Client: The surface my minibinder covers is a set of strands bearing aromatic side chains, bordered by loops. It belongs to a GFA family protein from the Rhizobium/Agrobacterium group.

The target is: MENEQSSFTAPKITRGSCLCAAVHWEFRGEIPDATICNCTACRRYGVLWAYDYDGYAITVDDPNGHLVPYQRGSKVLSFTFCKVCGNVVSWRSNTTGPDGKVRIAVNLRLAEPEAVASIKVLRFDGLDSYEDLPVDGRTVGHIWF

The starting binder is: MSERERRLMDLVELFRKEAGGYIAYAGGPDGSATRKVLDLMKEKYGEYYSDDEFEEALEILKKILIEEDKQ

Modelled complex:
Amino acid sequence: MENEQSSFTAPKITRGSCLCAAVHWEFRGEIPDATICNCTACRRYGVLWAYDYDGYAITVDDPNGHLVPYQRGSKVLSFTFCKVCGNVVSWRSNTTGPDGKVRIAVNLRLAEPEAVASIKVLRFDGLDSYEDLPVDGRTVGHIWF
Amino acid sequence: MSERERRLMDLVELFRKEAGGYIAYAGGPDGSATRKVLDLMKEKYGEYYSDDEFEEALEILKKILIEEDKQ
Repeated sequence: MENEQSSFTAPKITRGSCLCAAVHWEFRGEIPDATICNCTACRRYGVLWAYDYDGYAITVDDPNGHLVPYQRGSKVLSFTFCKVCGNVVSWRSNTTGPDGKVRIAVNLRLAEPEAVASIKVLRFDGLDSYEDLPVDGRTVGHIWF
Repeated sequence: MSERERRLMDLVELFRKEAGGYIAYAGGPDGSATRKVLDLMKEKYGEYYSDDEFEEALEILKKILIEEDKQ
């Protein structure tokens, strides 16, 4: 039993898996927000993105090699899918950023609904302003079930 | 093409090479990804370009990315 002053509470770990359970992801720590983007790709995938950096808060485990990428345009990023069940798992930068890190997001739809219901939603306007829209206080649980 | 235009297009290309994957999507724990990219590029290249040049180049890049999404 840890005492209050010396305890490091283990970070919350949120987990998701594709439909066939072959691919898993973990997000370590608090997920600050869930992003909805209105660009032509994101609206078709219908996903909620939780962003961090590959090997930092986010790891993706694909022991059987089910992940396949889809790239378009300038191919600076990949959407990844399980080739067996078709679930969209992540969005991953194909380039290392100026900070030496690789940007990645995981699909929160792959987590248990109750595990992500309280996360605040951010709307990103990828069609016109290319900016975050004003925060309106809704959570994942308010707009998804 | 003017010297200023050449500098802007060079900066736009630098954004694409250094931060293309970041800029292709905004959002996340650091606030807007475009603001995050702007801050990182200023930290790395601020000796060579003015704040106005960074802002203008970023606006050009946003327009390019929006047009690419429509294709």

Consultant: Every structure and outcome here is computed, without experimental confirmation. Each step makes replacements in the template, the best binder so far, and is judged against it.

Client: What do A26->S and P29->S do?

Consultant: They are predicted to be tolerated, with little change, so the template stays. In the binder's loop, S26 only grazes target F124, where alanine packs. S29 keeps proline's contact with target P32 but loses Y51.

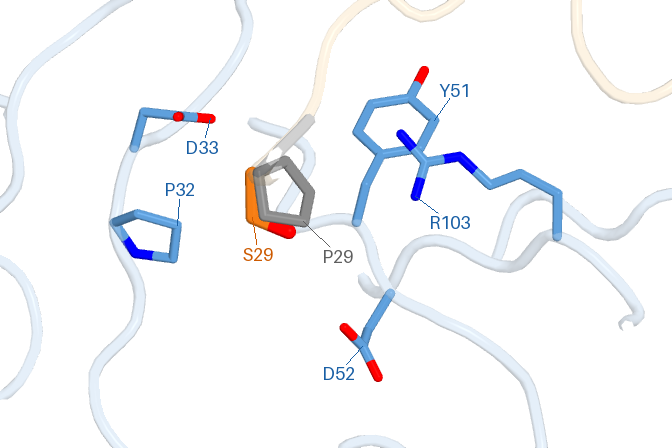
P29->S near target P32 and Y51, with the old side chain gray, the new orange and target residues blue. Throughout, dashed lines are the polar contacts of just the one model drawn; the text counts only contacts that most of the models share.

Client: And Y22->E, Y25->H, A26->T and P29->S?

Consultant: This set is expected to enhance affinity and becomes the template. Binder E22 gives up tyrosine's broad packing and hydrogen-bonds to target Y53, though it sits near the like-charged D99. H25 keeps target W91, trades C37 and Y51 packing for C39 and L77, and makes backbone hydrogen bonds to Y51 and Y130. S29's backbone bonds to target D33, while T26 touches little. No single replacement can take the credit.

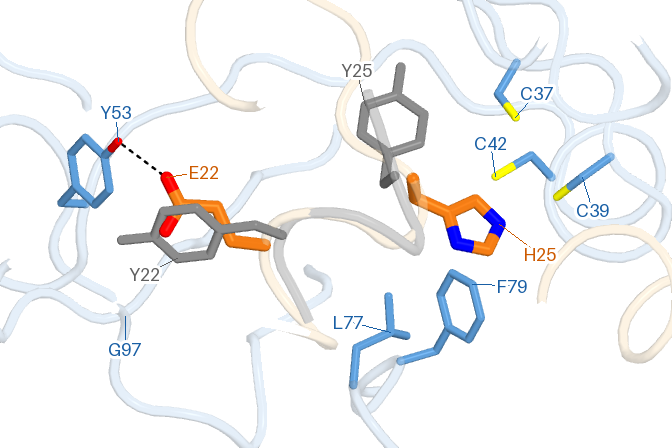
Y25->H and Y22->E with target C39, Y53 and L77.

Client: What about G27->L, I66->M, E68->H and D69->I?

Consultant: They are predicted to be severely damaging. No reliable pose emerges, so the new contacts are unknown. A plausible cause is losing two acidic anchors: binder E68 hydrogen-bonds to target S74, and binder D69 to target T40, besides forming a salt bridge with R72.

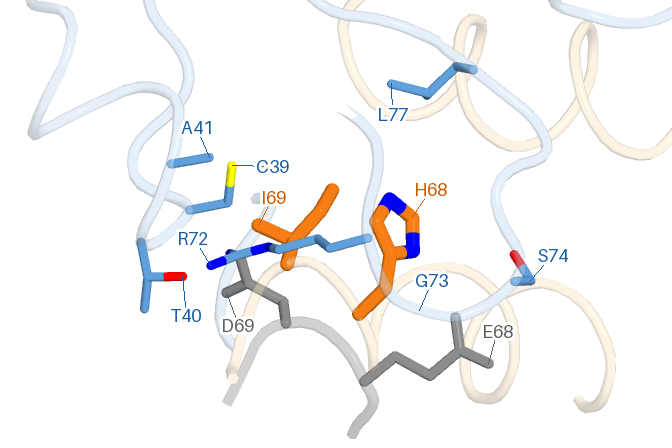
D69->I and E68->H with target T40, R72 and S74.

Client: How do I23->V and T26->V fare?

Consultant: They are expected to reduce affinity. Binder position 23 still only brushes target Y130, and V26 packs more closely than threonine against target F124. Elsewhere, binder K36 loses packing on target D99, and binder K70 a hydrogen bond to target L127, which may outweigh that gain.

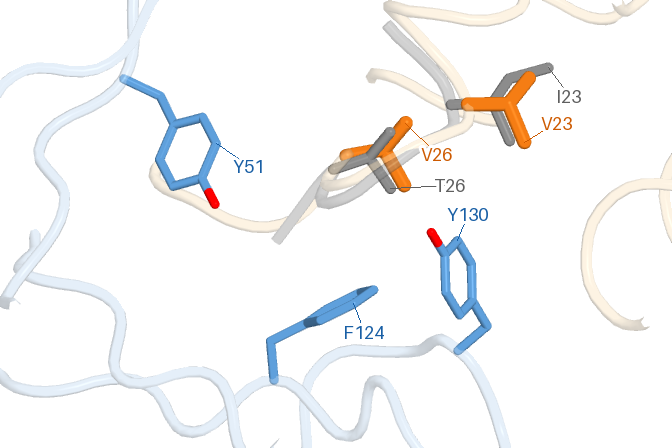
T26->V and I23->V with target F124 and Y130.

Client: And V37->A with L65->F?

Consultant: This pair is predicted to be advantageous and is carried forward. On the third helix, binder F65 packs against target V76 and Y130, which leucine hardly reaches. The larger ring probably fills that hydrophobic patch better, though A37, now grazing target P98, may contribute.

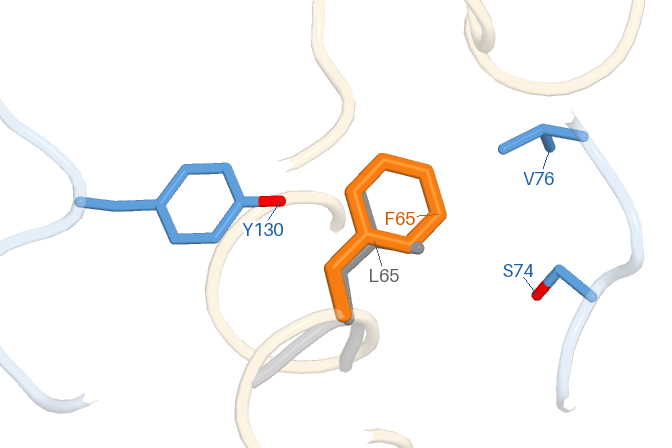
L65->F with target S74, V76 and Y130.

Client: What follows from A24->E, G27->H, G31->D and D52->E?

Consultant: Reduced affinity is expected. Binder E24 presses a charge against the nonpolar target V76 and L77, probably a poor match. H27 exchanges glycine's backbone bond to target R103 for a bond to T35 and packing on Y51. Binder D31 and E52 make no lasting contact.

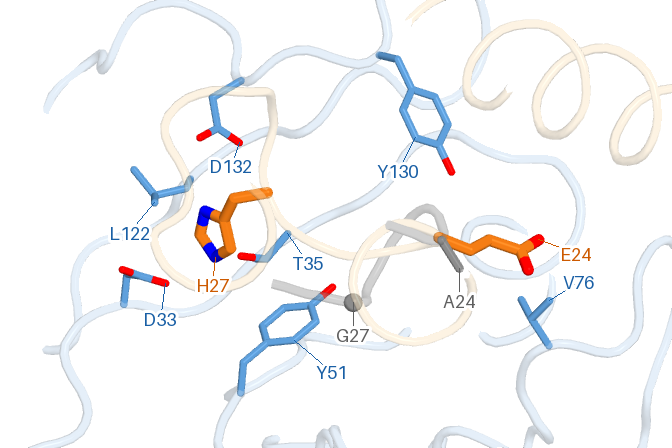
G27->H and A24->E near target T35, Y51 and V76, with the old binder overlaid on the new pose.

Client: Suppose the step is E22->Y, T26->A, G27->P and A33->I?

Consultant: That is predicted to be damaging. Binder Y22 regains broad packing around target Y53 and D99, I33 meets target R103, and A26 stays peripheral. Proline, however, loses glycine's bond to target R103 and may constrain the loop unfavorably.

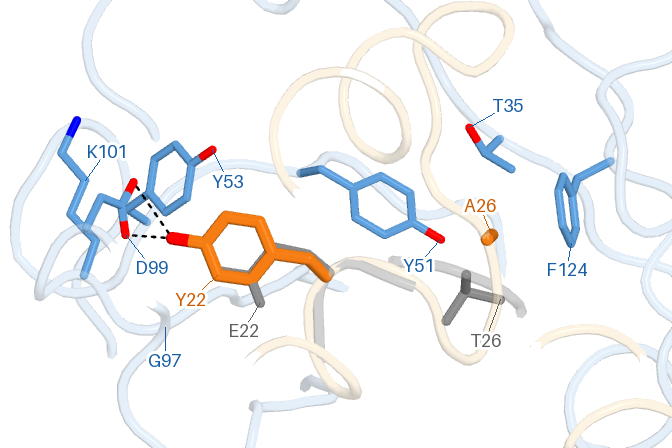
E22->Y and T26->A with target Y53, D99 and F124.

Client: What of K17->R, T26->S, G27->H and D30->N?

Consultant: Together they are expected to reduce affinity. Binder positions 17, 26 and 30 touch the target only lightly, before and after. H27 packs on target F124, but the backbone bond to R103 disappears.

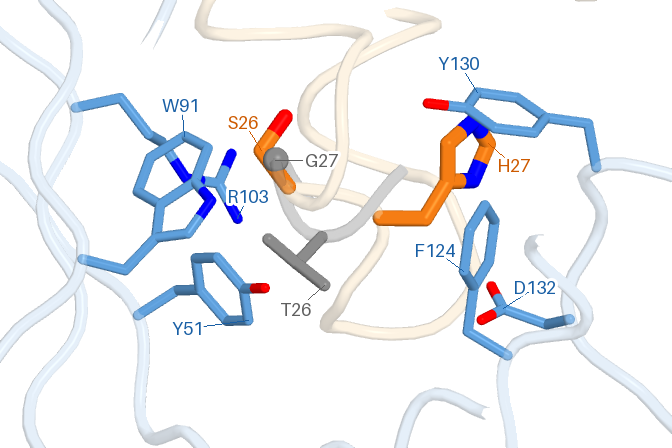
G27->H and T26->S near target R103 and F124, with the old binder overlaid on the new pose.

Client: And just K17->R and G27->H?

Consultant: These too are predicted to be damaging. Binder R17, like lysine, merely skims target T95, while H27 again trades target R103 for F124. Glycine's flexible backbone may suit this loop, although no step changes it alone.

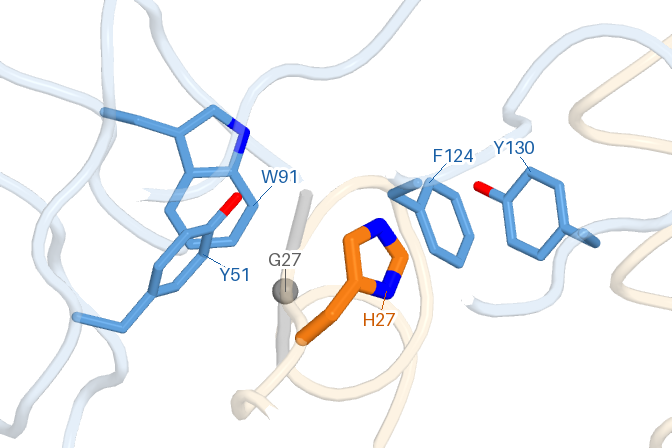
G27->H with target Y51, W91 and F124.

Client: How about R16->G, G20->L, K62->R and F65->V?

Consultant: The prediction is reduced affinity, with a shifted pose. Binder L20 gains target L77 and Y130, and R62 preserves the salt bridge to target E131. But G16 loses target S74, and V65 keeps target Y130 without V76, suggesting that these smaller residues leave useful surface uncovered.

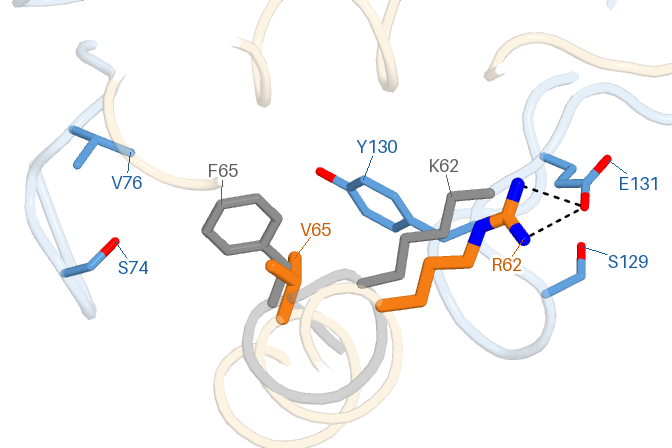
K62->R and F65->V with target V76, Y130 and E131.

Client: What happens with E22->Y and G28->Y?

Consultant: They are expected to reduce affinity sharply. Binder Y22 adds packing and hydrogen bonds around target D99, and Y28 rests on target R103, which glycine only grazes. Binder K36 loses its salt bridge to target D99, but the contacts hardly explain so large a drop.

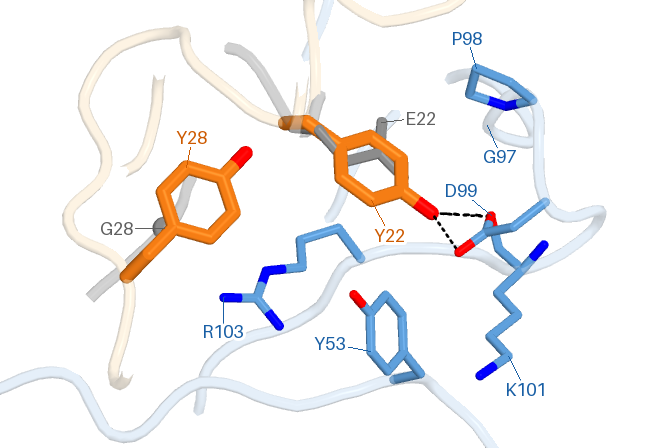
E22->Y and G28->Y with target Y53, D99 and R103.

Client: And E18->W with D69->I?

Consultant: This step is predicted to be very damaging. Binder position 18 stays at the fringe, near target P98. I69 makes backbone bonds but cannot reproduce aspartate's side-chain bonds to target T40 or its salt bridge with R72. That site probably needs the carboxylate.

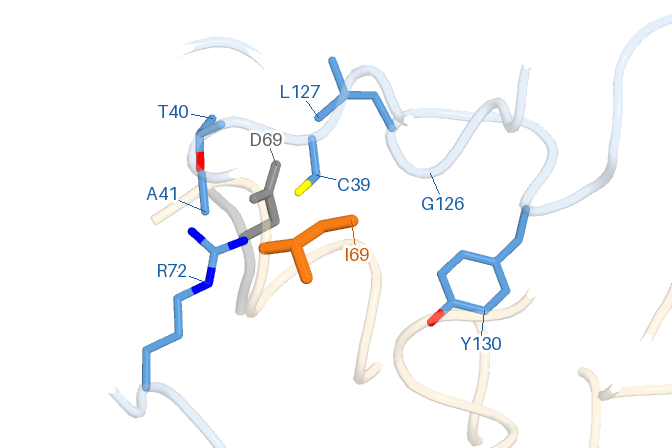
D69->I with target C39, T40 and R72.

Client: What do A33->P and K36->M give?

Consultant: They are expected to reduce affinity. Binder P33 gains packing on target R103, but proline may strain the second helix. M36 has no stable contact, shedding both lysine's salt bridge with target D99 and its proximity to the like-charged K101.

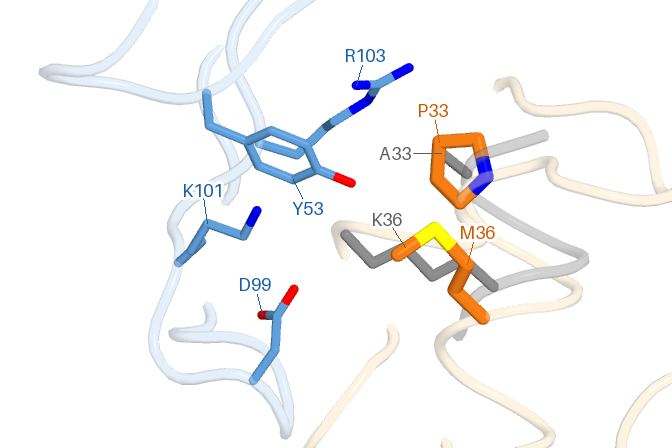
K36->M and A33->P with target D99, K101 and R103.

Client: How do E18->D, H25->F, A33->V and I66->V compare?

Consultant: A large reduction in affinity is expected. In this template, binder H25 lies against target C37, C42 and F79, with a backbone bond to Y130. F25 instead packs on target Y51, L77 and W91. The other replacements keep their contacts, so losing the polar ring may matter, though binder K62 also loses its salt bridge to target E131.

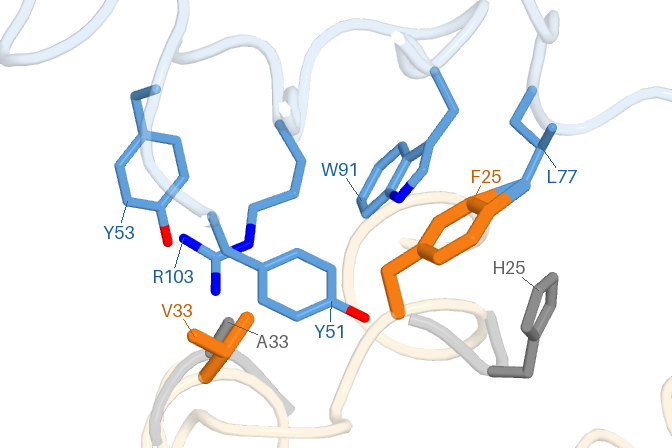
H25->F and A33->V near target Y51, W91 and R103, with the old binder overlaid on the new pose.

Client: And F15->L with R16->M?

Consultant: They are expected to enhance affinity, giving a new template. Binder M16 keeps arginine's contact with target S74 and adds V76, which plausibly suits a flexible nonpolar chain. Position 15 remains out of contact but could act indirectly, and binder A37 and M41 now pack against target P98.

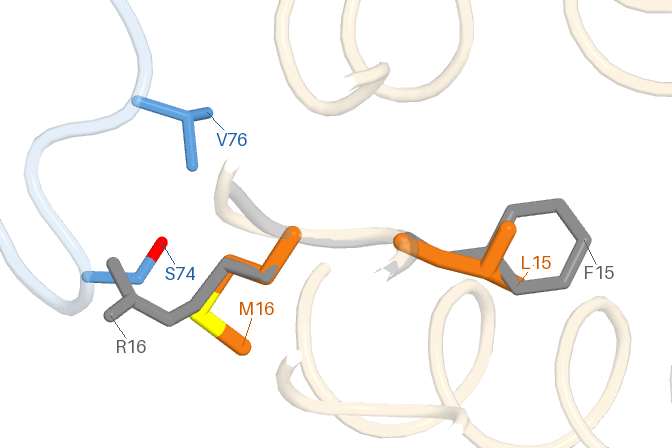
R16->M and F15->L with target S74 and V76.

Client: What about I23->G and E68->N?

Consultant: The pair is predicted to be highly damaging. The shorter, neutral N68 loses all of glutamate's contacts with target G73 and S74. Binder position 23 still skims target Y130, though glycine may loosen the first helix. The pose shifts, and binder M16 loses its packing.

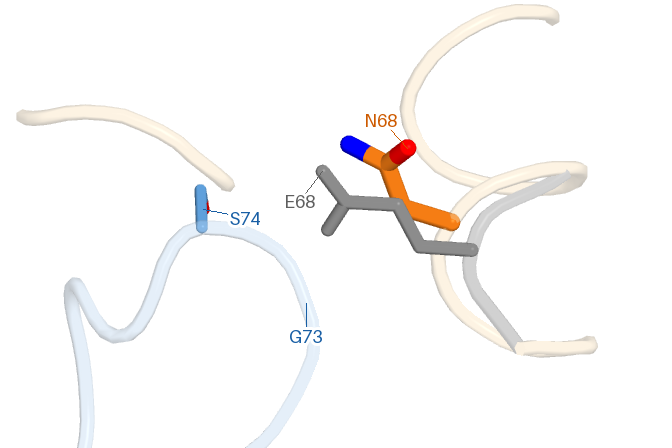
E68->N with target G73 and S74.

Client: And K17->Q with G21->D?

Consultant: They are expected to reduce affinity greatly. Binder Q17 stays marginal. D21 hydrogen-bonds to target S93 and packs against R103, both of which glycine scarcely touches. Yet binder M16, H25 and M41 lose target V76, W91 and P98 respectively, so the added side chain may unseat the packing elsewhere.

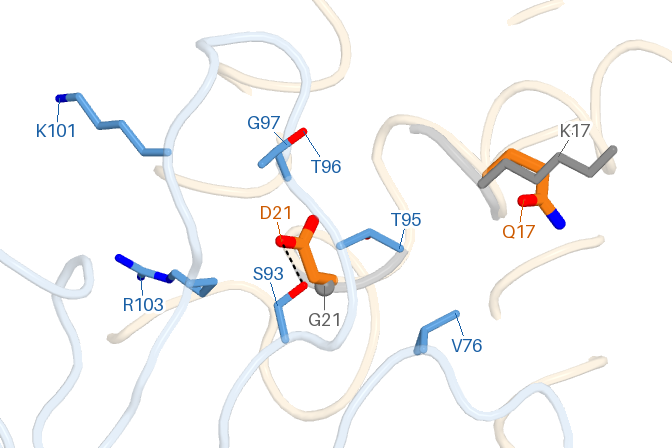
G21->D and K17->Q with target S93, T95 and R103.

Client: Which design is best overall?

Consultant: The one carrying F15->L, R16->M, Y22->E, Y25->H, A26->T, P29->S, V37->A and L65->F, which is predicted to bind far better than the start: MSERERRLMDLVELLMKEAGGEIAHTGGSDGSATRKALDLMKEKYGEYYSDDEFEEALEILKKIFIEEDKQ

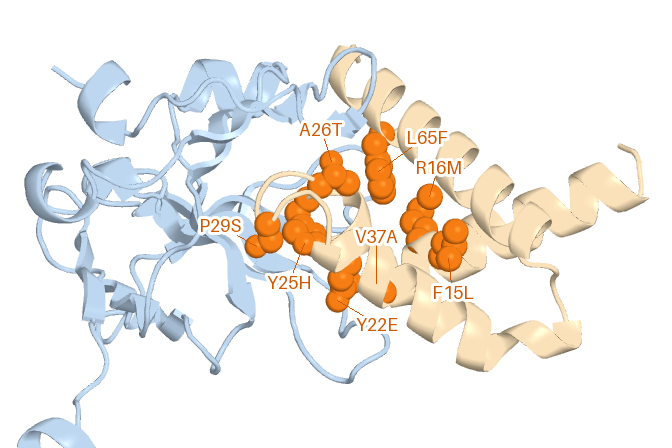
The final complex, with the target pale blue, the binder pale orange and side chains that differ from the start as orange spheres.

Client: So what does this target want from a binder?

Consultant: On the binder's third helix, the predictions favor acidic E68 and D69 facing target S74, T40 and R72. Beside them, they favor hydrophobic F65 and I66 around target Y130, and a positive residue at 62 opposite target E131.

Elsewhere they favor methionine at binder position 16 against target V76, nonpolar residues at 37, 40 and 41 over target P98, and histidine at 25 near target W91. Designs with glutamate at 22 fare better than those with tyrosine, despite making less contact there.

Because replacements come in groups, these preferences are inferences. The predictions argue against removing the acids at binder positions 68 and 69, enlarging A33, or adding side chains to glycines 21, 27 and 28, even where that creates new contacts.